Engineer: The target is a SWIM-type domain-containing protein from Achromobacter.

Target sequence: MANTVQITATPKPFVVFLRGLDARVARTKATGMFDDESRYMELGYSQMLAHVQGREDFSRGRDAENVPPLLADVAELASAWVDGWNAAEESIAMAECSCCYDGFGNPCPHHG

Starting nanobody, numbered sequentially along the chain: EVQLVESGGGLVQAGGSLRLSCVASGITISKYPVAWYRQPPGNERDWVATIYSDYTFYADSVKGRFTVSRDNAKNTLYLQMNSLEPEDTATYYCWDYDNEIWGQGTLVTVSS

Backbone model:
């Protein structure tokens, strides 16, 4: 069964409240790990999830200053979110360029 | 103009080792999530390993045998594959999460 939360016409918490939840959970899990290497990897995983959230939030029209509250108090997560947001913005600029649609994956000389 | 070019594939006997390379251009891979996927003949692409910043993540089927790493000076992602098994036979691809592009792939054949 799919776990779907839908936005309604009323102002209710939804995916917006949960933005970054998976990254925050992974960070909390890391603080309970005893093995240094496992903890280090879980922290990295949390930052990767924050990056992915930033990419998703860009596609939903959020601006770069709208860092999720669940991520905002942890500098590494907030920074990862911003990086993902910026990466999504760059990806859209490339997708809108006609030379970036050549179908062979060749780099476009007009985008840096 | 992001481009990923895989190389290093070939024929190797079971138990052997092989090192794949993925040269990136148009992005700096040190901060972005980049992954190795593989597509066995007649099957779908399966995730193999991901590097994000200095964090590495592996599919259970390759843990302890494969190592993903990066040379930032050469903007190159590596996959060191040890203790190869015939089930590792596949075309191996780089994937850039942020630009959503694949490389052309490099074929690895592991003979029994």
């Amino acid at each position: 069964m799919a776990n779907t939360v839908q936005i309604t016409a009323t102002p209710k918490p939804f995916v917006v409240f949960l933005r970054g939840l998976d990254a925050r959970v992974a960070r909390t899990k890391a603080t309970g790990m005893f093995d240094d290497e496992s903890r280090y990897m879980e922290l990295g995983y949390s930052q990767m999830l924050a990056h992915v959230q930033g990419r998703e939030d860009f596609s939903r029209g959020r601006d770069a200053e709208n860092v999720p509250p669940l991520l905002a108090d942890v500098a590494e997560l907030a920074s990862a979110w911003v990086d993902g947001w910026n990466a999504a913005e760059e990806s859209i600029a490339m997708a809108e360029c006609s030379c970036c649609y050549d179908g062979f994956g060749n780099p476009c000389p007009h985008h840096g | 103009e992001v481009q990923l070019v895989e190389s290093g594939g070939g024929l190797v006997q079971a138990g052997g080792s092989l090192r794949l390379s993925c040269v990136a251009s148009g992005i700096t891979i040190s901060k972005y999530p980049v992954a190795w996927y593989r597509q066995p003949p007649g099957n779908e692409r399966d995730w193999v390993a991901t590097i994000y910043s200095d964090y590495t993540f592996y599919a259970d089927s390759v843990k302890g045998r494969f190592t993903v790493s990066r040379d930032n000076a050469k903007n190159t992602l590596y996959l060191q594959m040890n203790s190869l098994e015939p089930e590792d036979t596949a075309t191996y691809y780089c994937w850039d999460y942020d630009n959503e592009i694949w490389g052309q792939g490099t074929l690895v054949t592991v003979s029994s």

Analyst: The structures and binding outcomes are all predictions, with no experimental measurements behind them.

Engineer: Determine whether binding rises after Y97Q+D98S in the binder's CDR3.

Analyst: No, it is predicted to fall. In the starting design, binder D98 forms a salt bridge and a backbone hydrogen bond with target R55, hydrogen-bonds to target H51 and rests against target A87. Binder Y97 only grazes target R55. The variant has no reliable pose, so losing the acid is a plausible cause, but the two mutations cannot be separated here. Neither is kept.

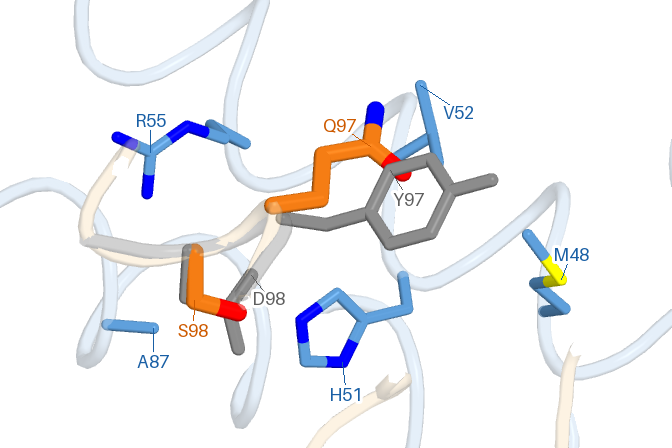
Y97Q+D98S laid onto the earlier pose, with old side chains gray, new ones orange and target residues, including H51, R55 and A87, blue. Here and below, any dashes link polar atoms that lie close in one sampled model; the description keeps to bonds found in a majority of the models.

Engineer: If Y32Q were made in CDR1, would you call the result a stronger or weaker binder?

Analyst: Stronger, by prediction. The tyrosine lies against target A87, while the glutamine finds no steady partner. The pose shifts, bringing binder Y97 against target T10 and binder E100 against target R55, so the benefit may be indirect. This becomes the current lead.

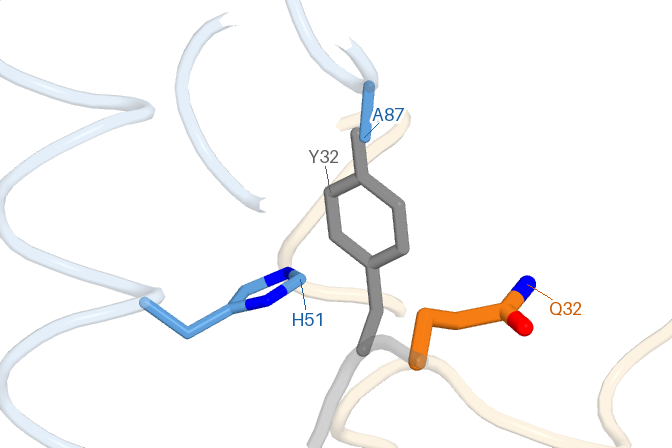
Y32Q with target H51 and A87.

Engineer: So if I introduce Y52A+T56I in CDR2, does binding go down?

Analyst: Yes, predicted binding drops sharply. Binder Y52 covers target Q47, M48 and H51, whereas binder T56 only brushes target M41. The variant cannot be placed with confidence. Removing the ring from that helical surface is the likelier cause, though neither mutation is tried alone.

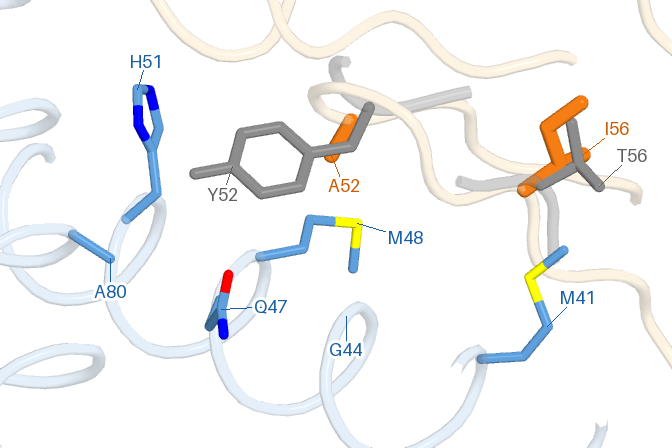
Y52A+T56I laid onto the earlier pose, with target M41, Q47, M48 and H51.

Engineer: Tell me whether E100K in CDR3 leaves binding better or worse than the current lead.

Analyst: Far worse, as modelled. Binder E100 sits against target R55 and forms a salt bridge with it. Lysine would put a positive charge near that arginine, which probably explains the loss, although there is no dependable pose to show it.

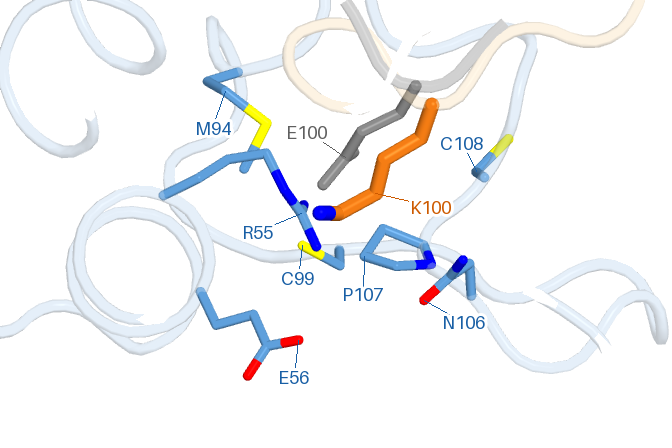
E100K laid onto the earlier pose, with target residues including R55 and E56.

Engineer: Determine whether binding rises after D98Q in CDR3.

Analyst: No, computed binding falls steeply. In the current lead, binder D98 hydrogen-bonds to target H51 and fits against target H51 and A87. Glutamine can also form hydrogen bonds, but it is longer and neutral, and no convincing pose emerges. The site seems to need aspartate's charge, its short reach or both.

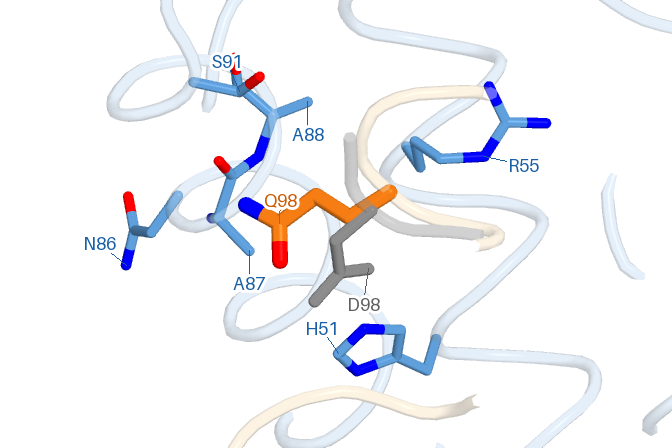
D98Q laid onto the earlier pose, with target H51, R55 and A87.

Engineer: If F57L were made in CDR2, would the binder be stronger or weaker?

Analyst: Much weaker, the prediction says. Binder F57 lies against target Y45 and M48, and with leucine the pose becomes uncertain. Leucine is still hydrophobic, which suggests that this patch needs the broad, flat face of a ring.

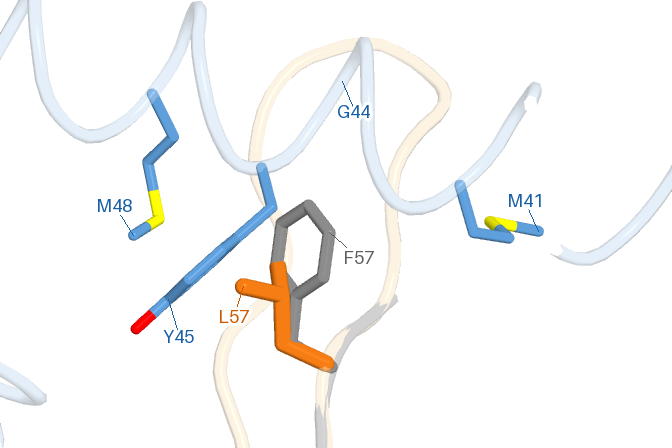
F57L laid onto the earlier pose, with target M41, G44, Y45 and M48.

Engineer: So if I introduce G26R in CDR1, does binding go down?

Analyst: No, it is expected to go up. The glycine has no steady contact, while the long arginine just reaches target M94 and G103. The pose shifts, and binder Y97 leaves target T10. Such light contacts do not really explain the gain. G26R joins Y32Q in the current lead.

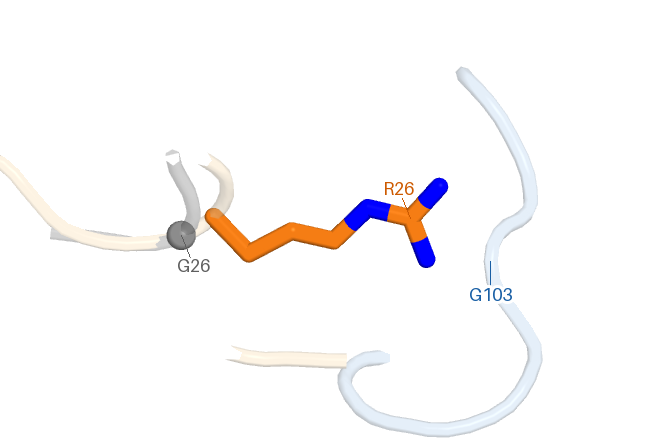
G26R near target G103, with the old binder laid onto the new pose.

Engineer: Tell me whether P33F+T56N, in CDR1 and CDR2, leaves binding better or worse.

Analyst: Better, as computed. Binder P33 contacts target M48 and H51, and phenylalanine keeps both while adding target V52. Binder residue 56 only skims target M41 before and after. As the pose shifts, binder V2 settles against target Y101 and binder R26 against target Y101 and D102, while binder E100 loses its packing against target R55 but retains the salt bridge. Fuller hydrophobic coverage by the ring is a reasonable explanation, but the credit belongs to the pair, and both enter the current lead.

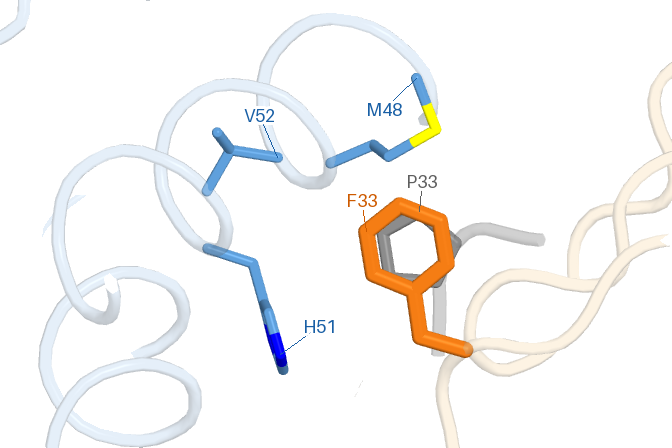
P33F with target M48, H51 and V52.

Engineer: Determine whether binding rises after F57A.

Analyst: No, it is predicted to fall a long way. Binder F57 now spans target M41, G44, Y45 and M48. A methyl group could cover little of that surface, and the variant has no trustworthy pose. Together with F57L, this points to a need for the aromatic ring.

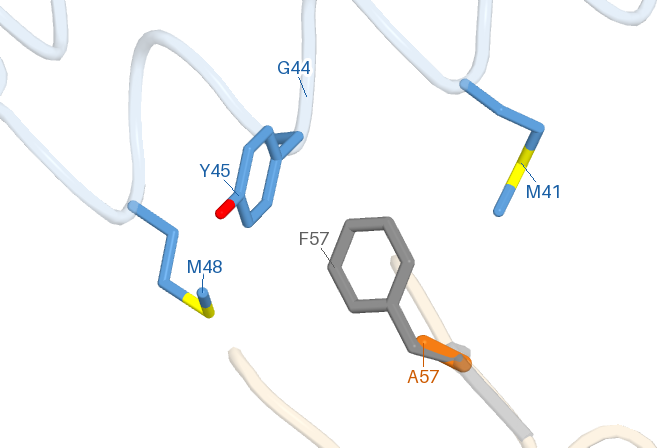
F57A laid onto the earlier pose, with target M41, G44, Y45 and M48.

Engineer: If D54T+E100K were made, in CDR2 and CDR3, would you call the result stronger or weaker?

Analyst: Weaker, in the model. Binder residue 54 grazes target Y40 either way. Binder E100 gives up its salt bridge to target R55, and the lysine scarcely reaches target S59. Binder R26 and Y97 also lose their packing against target D102 and V52, respectively, and binder Y52 loses its hydrogen bond to target H51. I suspect the charge reversal, given the earlier E100K trial.

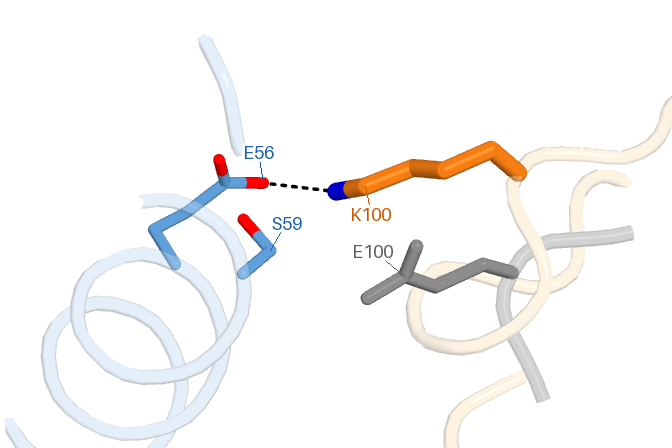
E100K near target E56 and S59, with the old binder laid onto the new pose.

Engineer: So if I introduce D54T+Y97F, does binding go down?

Analyst: No, predicted binding holds about steady. Binder T54 makes a hydrogen bond to target Y40, which the aspartate only brushes. Binder Y97 rests against target V52 and R55, whereas F97 makes a backbone hydrogen bond to that arginine. The pose shifts, and binder V2, R26 and Q32 lose their packing against target Y101, D102 and D83, respectively. Gains and losses may cancel, and the current lead stays.

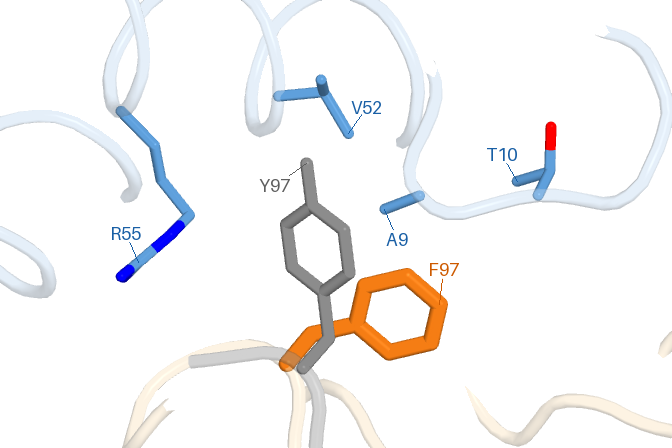
Y97F with target A9, T10, V52 and R55.

Engineer: Tell me whether E100K alone leaves binding better or worse than the current lead as it now stands.

Analyst: Worse, by prediction. The lysine trades the salt bridge with target R55 for one with target E56. The pose moves, costing binder V2 and R26 their packing against target Y101 and D102, respectively, and binder Q32 its hydrogen bond to target D83. The new charge pair apparently does not make up for the old arrangement. E100K is therefore unfavorable even without D54T.

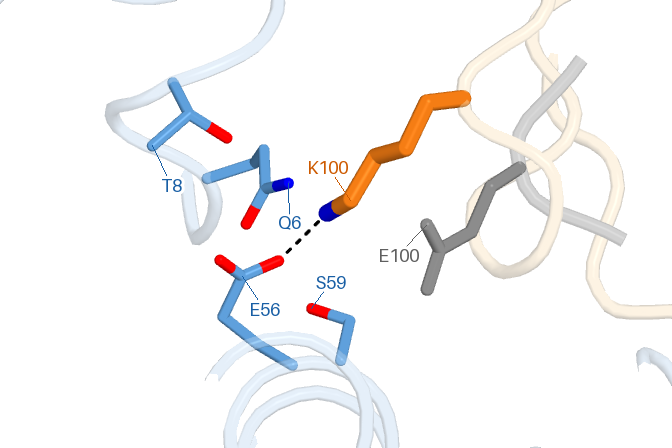
E100K near target E56 and S59, with the old binder laid onto the new pose.

Engineer: Determine whether binding rises after Y55I in CDR2.

Analyst: No, modelled binding falls. Binder Y55 lies over target Y40 and G44, while isoleucine contacts target Y40 and M41. Binder E100 regains its packing against target R55, but that is not enough. Glycine leaves an open patch on a helix, which a flat ring probably covers better than a branched side chain.

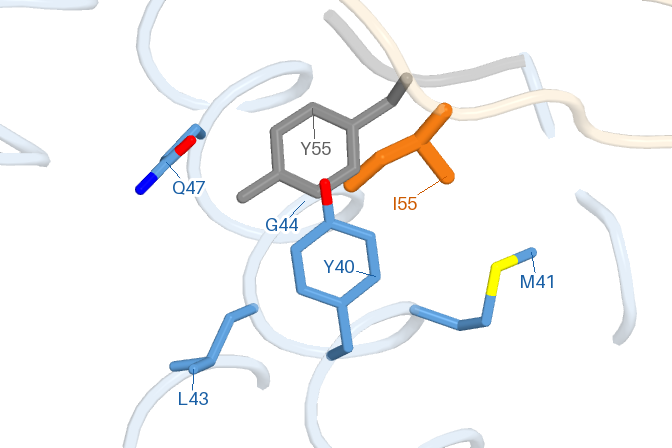
Y55I with target Y40, M41 and G44.

Engineer: If T28D were made in CDR1, would the result be stronger or weaker?

Analyst: Weaker, as predicted. Binder T28 lightly touches target P107 and G112, while the aspartate has no lasting contact. Binder N99 gains a hydrogen bond to target S91, but binder V2 leaves target Y101, and binder Q32 loses its packing against target H51 and its hydrogen bond to target D83. The cost may come from these changes elsewhere.

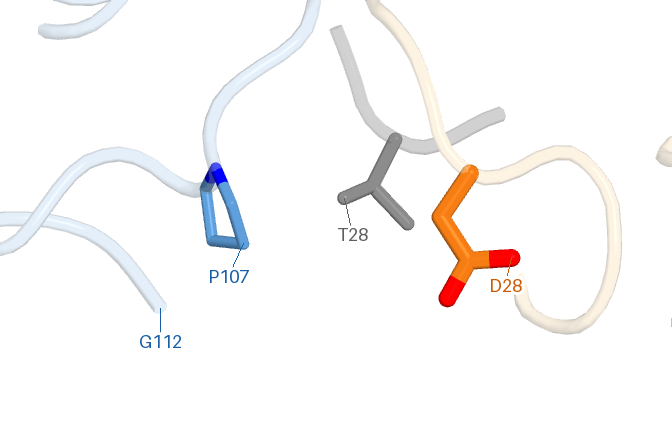
T28D with target P107 and G112.

Engineer: So if I introduce N99Y in CDR3, does binding go down?

Analyst: No, it is expected to stay about level. Binder N99 only skims target S91 and M94. Tyrosine hydrogen-bonds to target E90 and lies against target E90 and M94, but binder R26 loses its packing against target Y101 and D102. One patch seems to be traded for another, and the mutation is not kept.

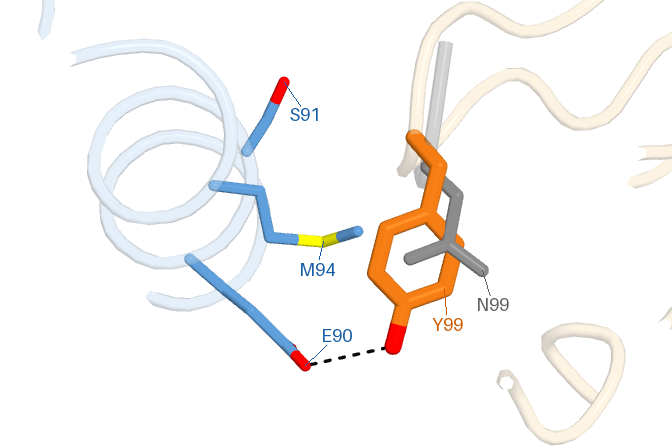
N99Y near target E90, S91 and M94, with the old binder laid onto the new pose.

Engineer: Tell me whether Y55Q leaves binding better or worse than the current lead.

Analyst: Far worse, as computed. Glutamine contacts target Y40 and M41 and hydrogen-bonds to the backbone of that Y40, but it gives up the tyrosine's contact with target G44. Binder E100 gains packing against target R55, while binder V2, R26 and Q32 lose theirs against target Y101, D102 and D83, respectively. As with isoleucine, uncovering the glycine appears costly, even with an added hydrogen bond.

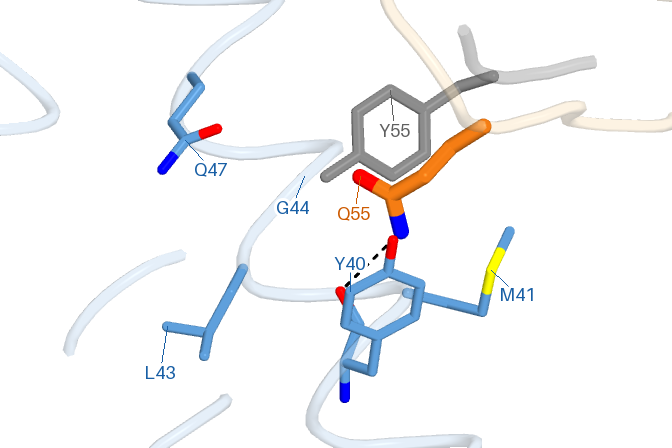
Y55Q with target Y40, M41 and G44.

Engineer: Which design comes out best overall?

Analyst: The one carrying G26R+Y32Q+P33F+T56N. It is predicted to bind far better than the start, with moderate confidence in its interface.

Final sequence: EVQLVESGGGLVQAGGSLRLSCVASRITISKQFVAWYRQPPGNERDWVATIYSDYNFYADSVKGRFTVSRDNAKNTLYLQMNSLEPEDTATYYCWDYDNEIWGQGTLVTVSS

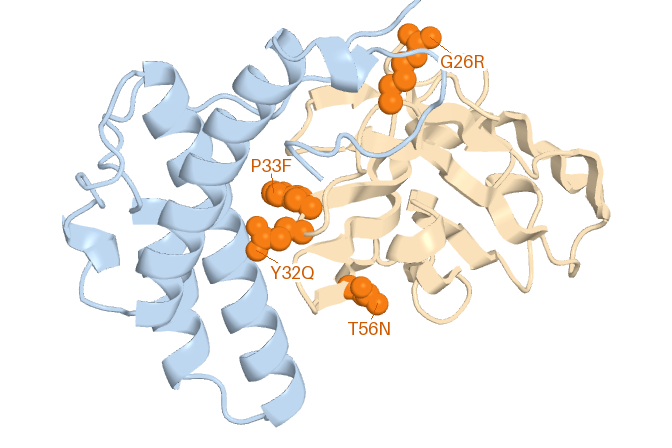
The whole final complex, with the target pale blue, the binder pale orange and side chains that differ from the start as orange spheres.

Engineer: What does this target want from a binder?

Analyst: The predictions favor aromatic rings along the target helix from Y40 to R55. Binder Y55 covers target Y40 and G44, and binder F57 covers target M41, G44, Y45 and M48. Binder Y52 and F33 gather around target M48 and H51, though their evidence comes from paired mutations.

They also favor acids in CDR3, with binder D98 engaging target H51 and R55, and binder E100 pairing with that same arginine. In CDR1 they prefer glutamine at 32 and arginine at 26, which in the final model hydrogen-bond to target D83 and to the backbone of target Y101 and D102, respectively.

They disfavor replacing the binder's rings at 55 and 57 with aliphatic or polar side chains, neutralizing its D98, reversing the charge of its E100 or putting aspartate at its position 28. A new hydrogen bond or salt bridge is no guarantee of better predicted binding when other contacts are lost along with it.